The nanobody covered a surface formed by two helical stretches and their neighbouring loops on the 16S rRNA methyltransferase RsmD, where glycines and nonpolar side chains lay among charged ones. All structures and binding effects described here were computed, and experiments might show otherwise.

Target sequence: MRVIAGTYRSRQLSAPPGLKTRPTSDRLRETLFNILAPRIDGCRFVDLYAGTGAVGIEAISRGAEHVWFAENAEPALASLRQNLAALKISRGFTLEDRGVGAMLQRLGKLPQPVDIVYLDPPYEAEDEYSGTLNFFGSVRGSAILSANALVIAEHGRKGKLASKYGVLEHTRLLKQGDAALSFFVAAAAERTLHPDGDQ

Starting nanobody, numbered sequentially along the chain: QVQLVESGGGLVQPGRSLRLSCAASGYTIEYFAMAWYRQAPGKQRELVASISGNGSTNYADSVKGRFTISRDNGKNTVYLQMNSLKPEDTAVYYCNVKLFDYWGQGTQVTVSS

A model of the two together, with the target as the first chain:
Amino acid sequence: MRVIAGTYRSRQLSAPPGLKTRPTSDRLRETLFNILAPRIDGCRFVDLYAGTGAVGIEAISRGAEHVWFAENAEPALASLRQNLAALKISRGFTLEDRGVGAMLQRLGKLPQPVDIVYLDPPYEAEDEYSGTLNFFGSVRGSAILSANALVIAEHGRKGKLASKYGVLEHTRLLKQGDAALSFFVAAAAERTLHPDGDQ
Amino acid sequence: QVQLVESGGGLVQPGRSLRLSCAASGYTIEYFAMAWYRQAPGKQRELVASISGNGSTNYADSVKGRFTISRDNGKNTVYLQMNSLKPEDTAVYYCNVKLFDYWGQGTQVTVSS
Repeated sequence: MRVIAGTYRSRQLSAPPGLKTRPTSDRLRETLFNILAPRIDGCRFVDLYAGTGAVGIEAISRGAEHVWFAENAEPALASLRQNLAALKISRGFTLEDRGVGAMLQRLGKLPQPVDIVYLDPPYEAEDEYSGTLNFFGSVRGSAILSANALVIAEHGRKGKLASKYGVLEHTRLLKQGDAALSFFVAAAAERTLHPDGDQ
Repeated sequence: QVQLVESGGGLVQPGRSLRLSCAASGYTIEYFAMAWYRQAPGKQRELVASISGNGSTNYADSVKGRFTISRDNGKNTVYLQMNSLKPEDTAVYYCNVKLFDYWGQGTQVTVSS
């Protein structure tokens, strides 16, 4: 697993114990950041369920203004901290080590909204997908998002996400290997959408 | 600073009711799966009830029809309504965020004649 482009391109990232790098992981990140290229420089980026930090570190490498990492699993936190230290990244990020719910509280207190939210919970954790997406689709959570923000969920290729979560509308599905990316945007605030799933 | 605070426990006679509350601070539980567990003296902690982010509920067989889990997303709070209490329901009751291992002190429920 490596940083693909930007300031830290080609630098190696450590991972928790398991199989060696899977080429499709680097390839999925490359595809994602090719799509994000017009938005990434100077953006405010959130990496929920950050794991080793590969996605958020790629955002830093490509010029994100600030990255918020949320992670609570000790092996993943150790790898994330080691990766940031090895790259000598000491600024331009916040690490919330108490998990997503604590990060959502923190984001609600920011003076400026965020531009990109990426979430990658375990593929079988349906409640984490619905909880996070419904939060950002709510009145309170959507206030955290900038006007043109993207909310992006990585999930299993066969996984199904809803077409809407409150004000979040599903706009793009991209499949690659065993994974998929679903893209959501907040609907314009002309009127209140029904938070309990009205289409 | 993450806290889950359980309240509403007490000593009651068999057949009576109690309502437990679980309030979260420092952690957003709105729209996430939550559960109530209990631990009687000398026993392992067991799942009592759970509620998903979309409102689907599940119950242990021993409490079905007597206990109801609910949530108030606007108040960051989960409830357990316990009706027709039995001495076997005596335990410390805990709420928990299912993906994370956060626990409070719990609230004692004692059902005794």

## Variant 1: Y27A

In the binder's CDR1, Y27 lay against target G101 and A102 and hydrogen-bonded to the G101 backbone. Swapping it for alanine ranked lower than the start. No reliable pose emerged, plausibly because a methyl group could replace neither the ring's packing nor its hydrogen bond.

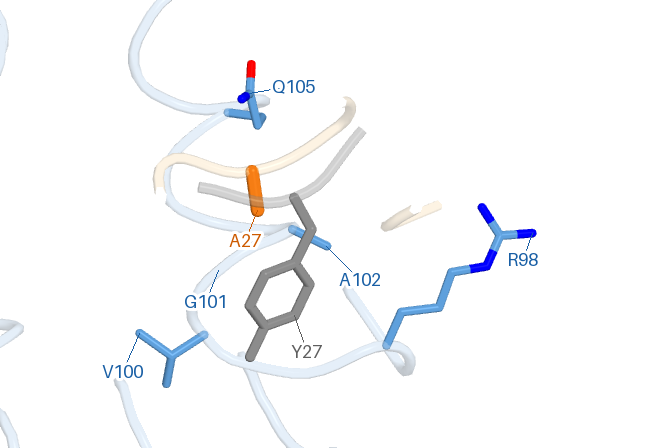
Y27A laid onto the earlier pose, with the old side chain gray, the new one orange, and target residues including G101, A102 and Q105 blue. Dashes in these pictures mark polar contacts in a single prediction; the description keeps to bonds found in a majority of the models.

## Variant 2: T28L

Binder T28, swapped here for leucine, touched target G101, L104 and F135, with a backbone-to-backbone hydrogen bond to G101 and another hydrogen bond to Q105. The variant ranked higher and became the current lead.

Leucine kept the backbone bond and the packing, and rested against Q105 instead of bonding to it. The binder's Y27 gained a backbone hydrogen bond to target Q105, and its F100 reached target V100. A larger nonpolar side chain probably suited the greasy patch at L104 and F135.

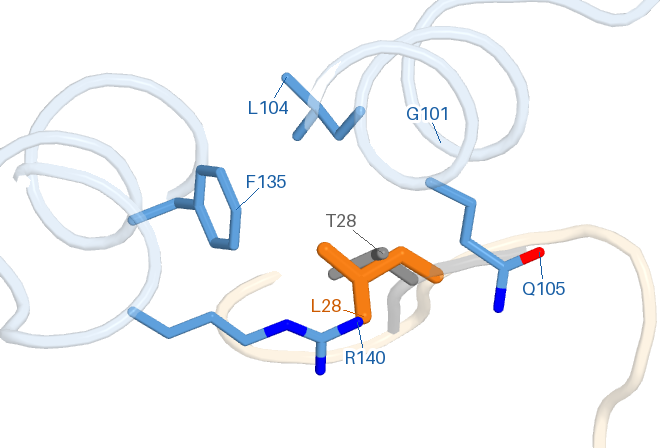
T28L beside target G101, L104, Q105 and F135.

## Variant 3: G53A

Alanine replaced CDR2 residue G53, which only grazed target D127. The result ranked far lower than the current lead and could not be placed with confidence. So faint a contact did not explain this, though the loop may have needed a backbone shape available mainly to glycine.

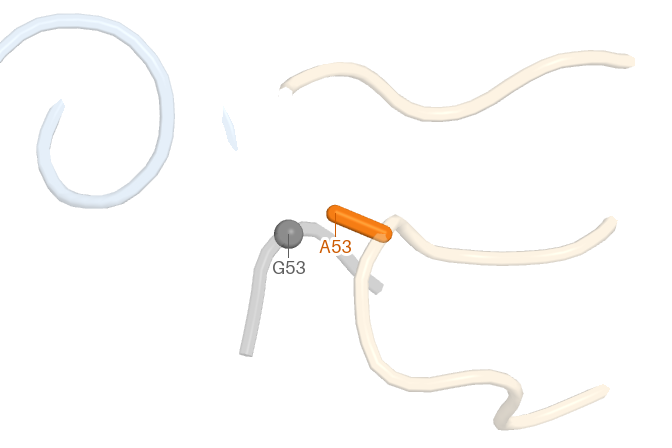
G53A, with no target residue near enough to draw.

## Variant 4: S52R

Neighbouring binder S52, also at the fringe of target D127, became arginine. The ranking hardly moved, and the swap was not kept. Arginine leaned on D127 and formed salt bridges with it and target E126, but exposed charge pairs may have repaid little more than the cost of displacing water.

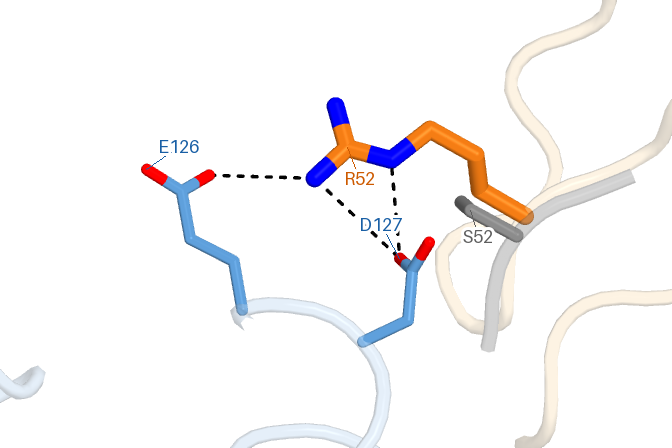
S52R with target E126 and D127.

## Variant 5: Y31E

Y31 in CDR1 spread over target G131, N134, F135 and S138. With glutamate in its place, the design ranked far lower. Its binding position was uncertain, and a likely cause was the loss of a broad ring lying along the helix.

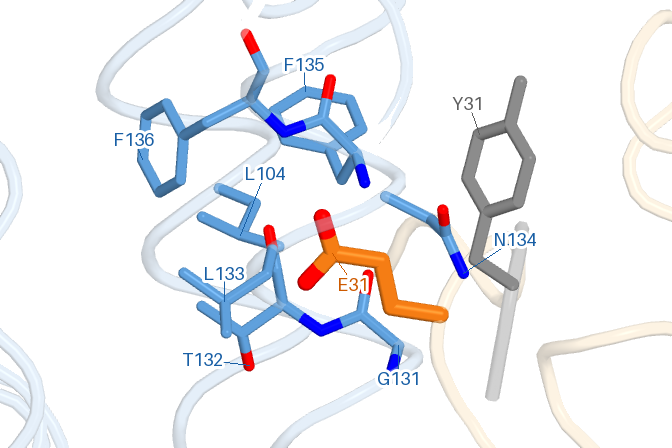
Y31E laid onto the earlier pose, near target G131, N134 and F135.

## Variant 6: G26N

Asparagine replaced CDR1 residue G26, which skimmed target R98, A102 and Q105. This variant ranked higher, so G26N joined T28L in the current lead. The new residue touched the same neighbours just as lightly, leaving the gain unexplained by contacts.

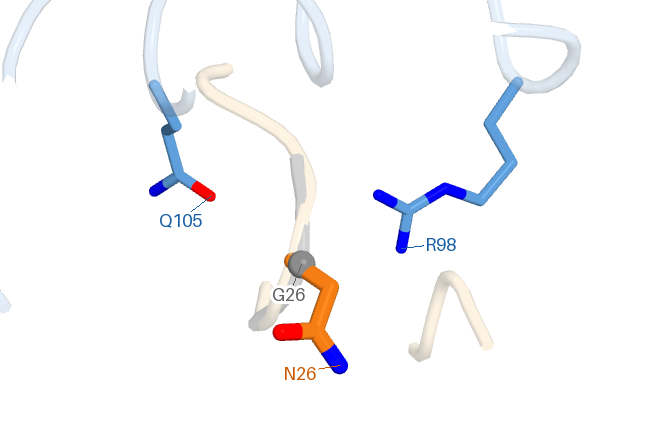
G26N near target R98 and Q105.

## Variant 7: Y102S

CDR3 residue Y102 hydrogen-bonded to the backbone of target R98. Its swap to serine ranked far lower. Serine made no lasting contact and binder F100 lost target V100, although binder K98 gained a salt bridge with target D127. The hydroxyl of serine probably sat too close to its own backbone to span the gap.

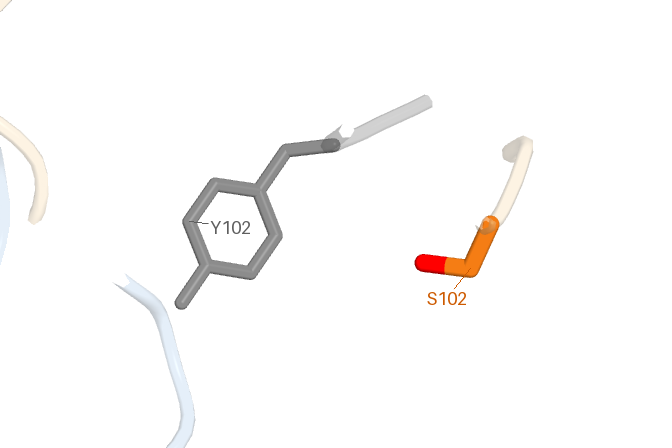
Y102S with the old binder laid onto the new pose and no target residue near enough to draw.

## Variant 8: Y27H

Histidine replaced binder Y27, which now had a backbone hydrogen bond to target Q105 besides its contacts with G101 and A102. The design ranked far lower, with no dependable pose. Aromatic character alone seemed insufficient, perhaps because the smaller ring lacked the reach of tyrosine's hydroxyl.

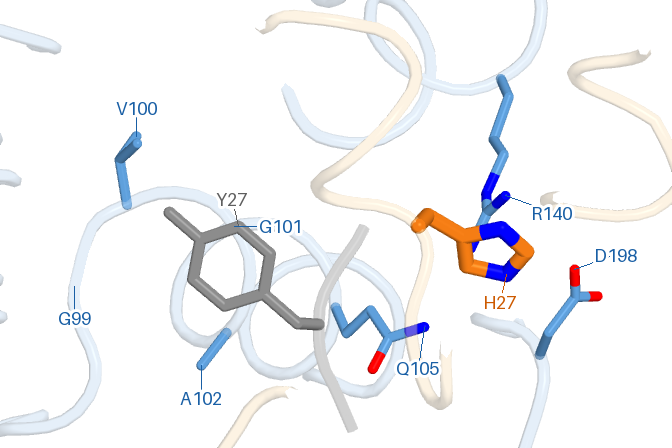
Y27H laid onto the earlier pose, near target G101, A102 and Q105.

## Variant 9: L28F

Binder L28, nestled among target G101, L104, Q105 and F135, was swapped for phenylalanine. This ranked lower, and leucine stayed. The ring preserved the backbone bond to G101 and most of the packing, but touched target R140 in place of Q105. Its flat bulk apparently fitted less well than a branched chain.

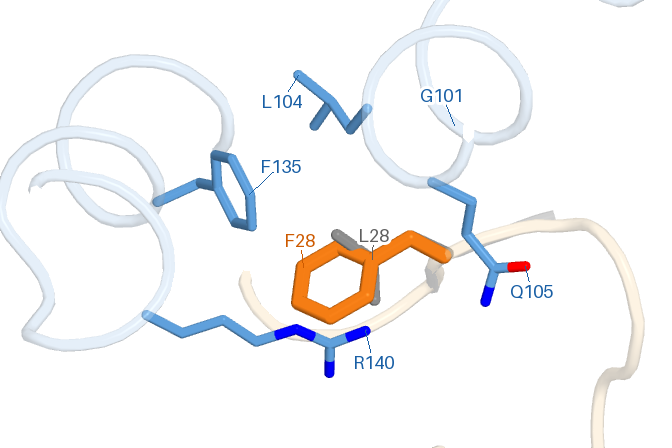
L28F among target G101, L104, Q105, F135 and R140.

## Variant 10: L28N

The same binder leucine, with its contacts around target L104 and F135, became asparagine. The variant ranked far lower and had no convincing placement. Since the two side chains are similar in size, the likely fault was a polar amide facing a nonpolar patch.

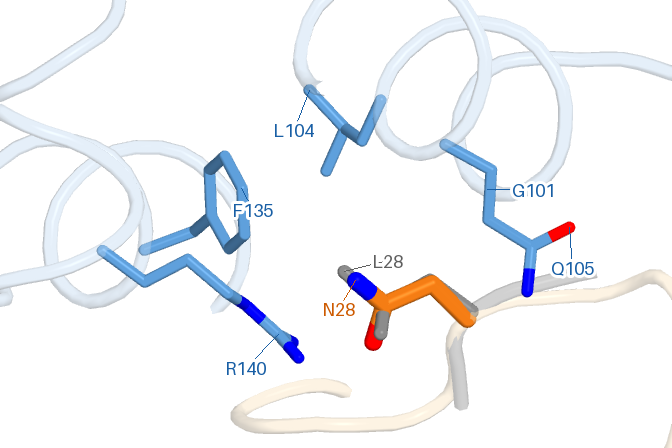
L28N with target G101, L104, Q105 and F135.

## Variant 11: S52T

Threonine took the place of binder S52, which scarcely reached target D127. The design ranked about level with the current lead, which kept serine. Threonine pressed against D127, and binder N26 gained a backbone hydrogen bond to target Q105. As with arginine, extra contact at this edge seemed to count for little.

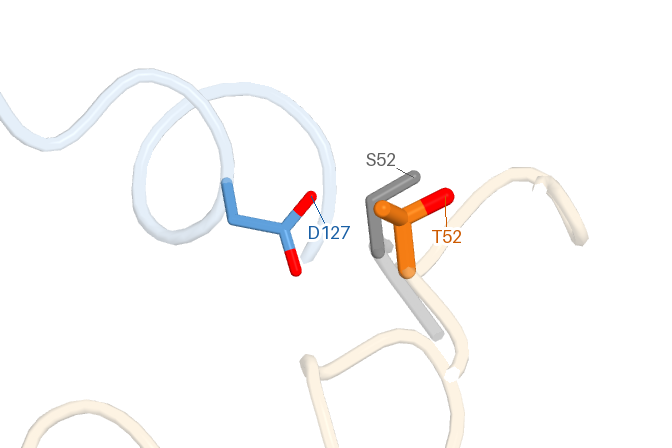
S52T beside target D127.

## Variant 12: Y31R

Arginine was substituted for binder Y31, the ring covering target G131, N134, F135 and S138. It ranked far lower, and its pose was unresolved. A long, flexible, charged side chain was presumably a poor match for a surface that accommodated a rigid ring.

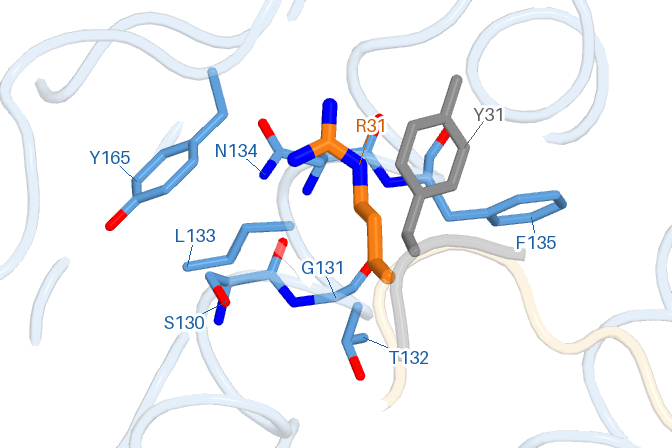
Y31R laid onto the earlier pose, near target G131, N134 and F135.

## Variant 13: L99F

In CDR3, L99 rested only on target E128. A phenylalanine there ranked higher and was carried into the current lead alongside T28L and G26N.

The ring retained E128 and also reached target Y49, P122 and A125, while binder F32 lost a contact with target V100. Phenylalanine probably filled a largely nonpolar site among the loops that leucine could not reach. The same swap had ranked lower at binder position 28, suggesting that added bulk helped only where the surface had room for it.

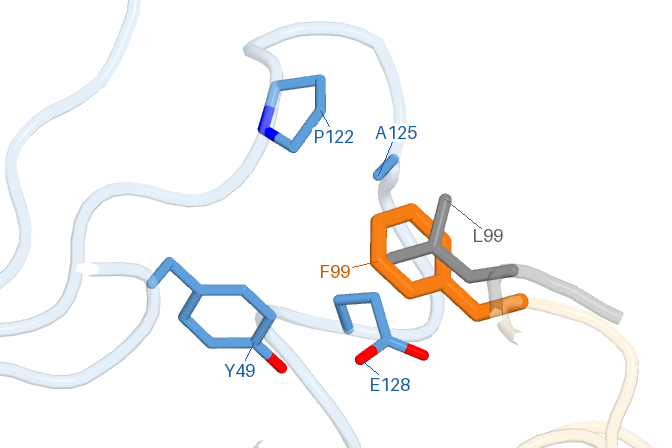
L99F among target Y49, P122, A125 and E128.

## Variant 14: Y102Q

Binder Y102, still bonded to the backbone of target R98, became glutamine. The variant ranked far lower than the current lead. Glutamine found no stable partner, binder Y27 lost its bond to target Q105, and binder F99 lost target Y49 and A125. Like serine, it could form hydrogen bonds but apparently lacked the rigid reach that helped seat the binder.

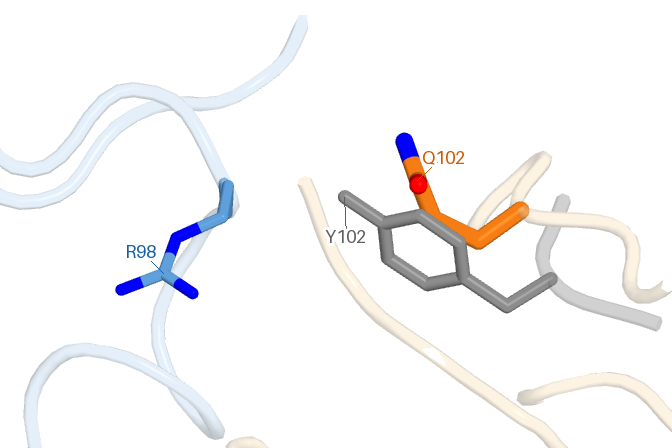
Y102Q near target R98.

## Variant 15: Y27I

Isoleucine replaced binder Y27 at its contacts with target G101, A102 and Q105. This design ranked far lower, and no trustworthy complex was predicted. Together with alanine and histidine, it suggested that the site needed both the ring and the hydroxyl, though no swap cleanly separated the two.

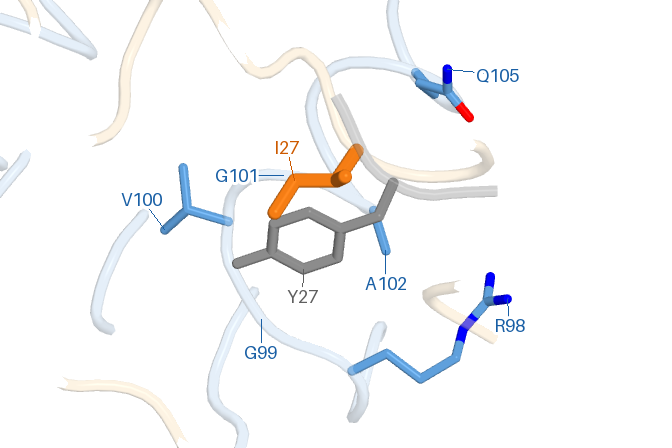
Y27I laid onto the earlier pose, near target G101, A102 and Q105.

## Variant 16: Y31N

Binder Y31, lying across target G131, N134, F135 and S138, was swapped for asparagine. The result ranked far lower, without a well-defined pose. Because a neutral replacement fared poorly as both charged ones had, the missing ring was the likeliest common cause.

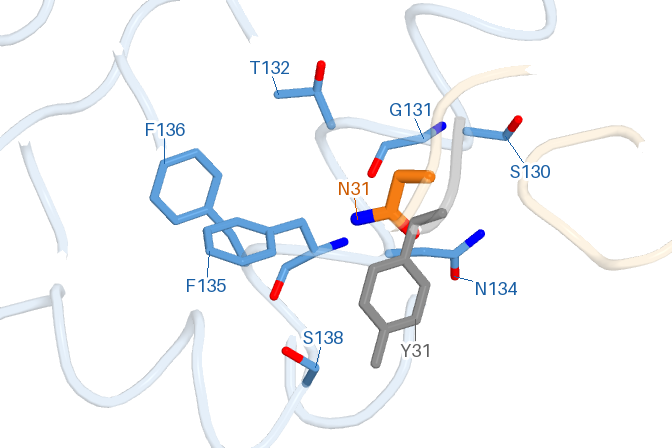
Y31N laid onto the earlier pose, near target G131, N134, F135 and S138.

## The best design and what the target favored

The best design combined G26N, T28L and L99F: QVQLVESGGGLVQPGRSLRLSCAASNYLIEYFAMAWYRQAPGKQRELVASISGNGSTNYADSVKGRFTISRDNGKNTVYLQMNSLKPEDTAVYYCNVKFFDYWGQGTQVTVSS

It ranked far higher than the start, and its interface was predicted with moderate confidence.

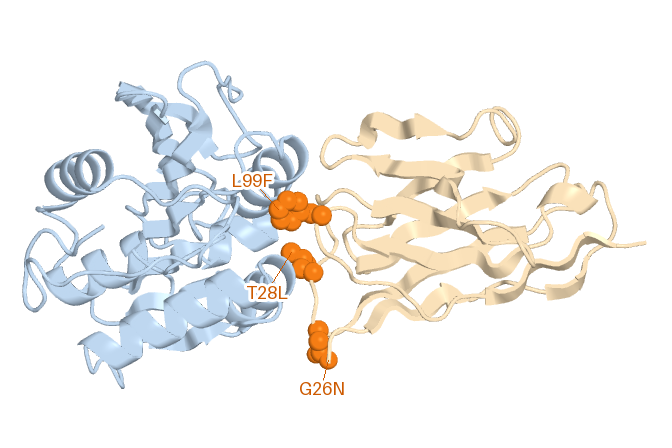
The final complex, with the target pale blue, the binder pale orange and the side chains changed by G26N, T28L and L99F as orange spheres.

The predictions favored an interface carried by CDR1 and CDR3. Binder positions 27 and 31 preferred tyrosines lying over target G101 and G131, where the absence of side chains probably let rings approach the helices closely. Position 102 preferred a tyrosine reaching the backbone of target R98. The nonpolar sites differed in the shape they favored: leucine at binder position 28 against target L104 and F135, and phenylalanine at 99 against target Y49, P122 and A125. Asparagine at binder position 26 and glycine at 53 were also preferred, for reasons the contacts did not reveal.

Extra contact between binder position 52 and the target's acidic edge brought no clear predicted benefit. The changes the predictions disfavored were replacing any of the three interface tyrosines, putting an amide or an aromatic ring at 28, and adding even a methyl group at 53.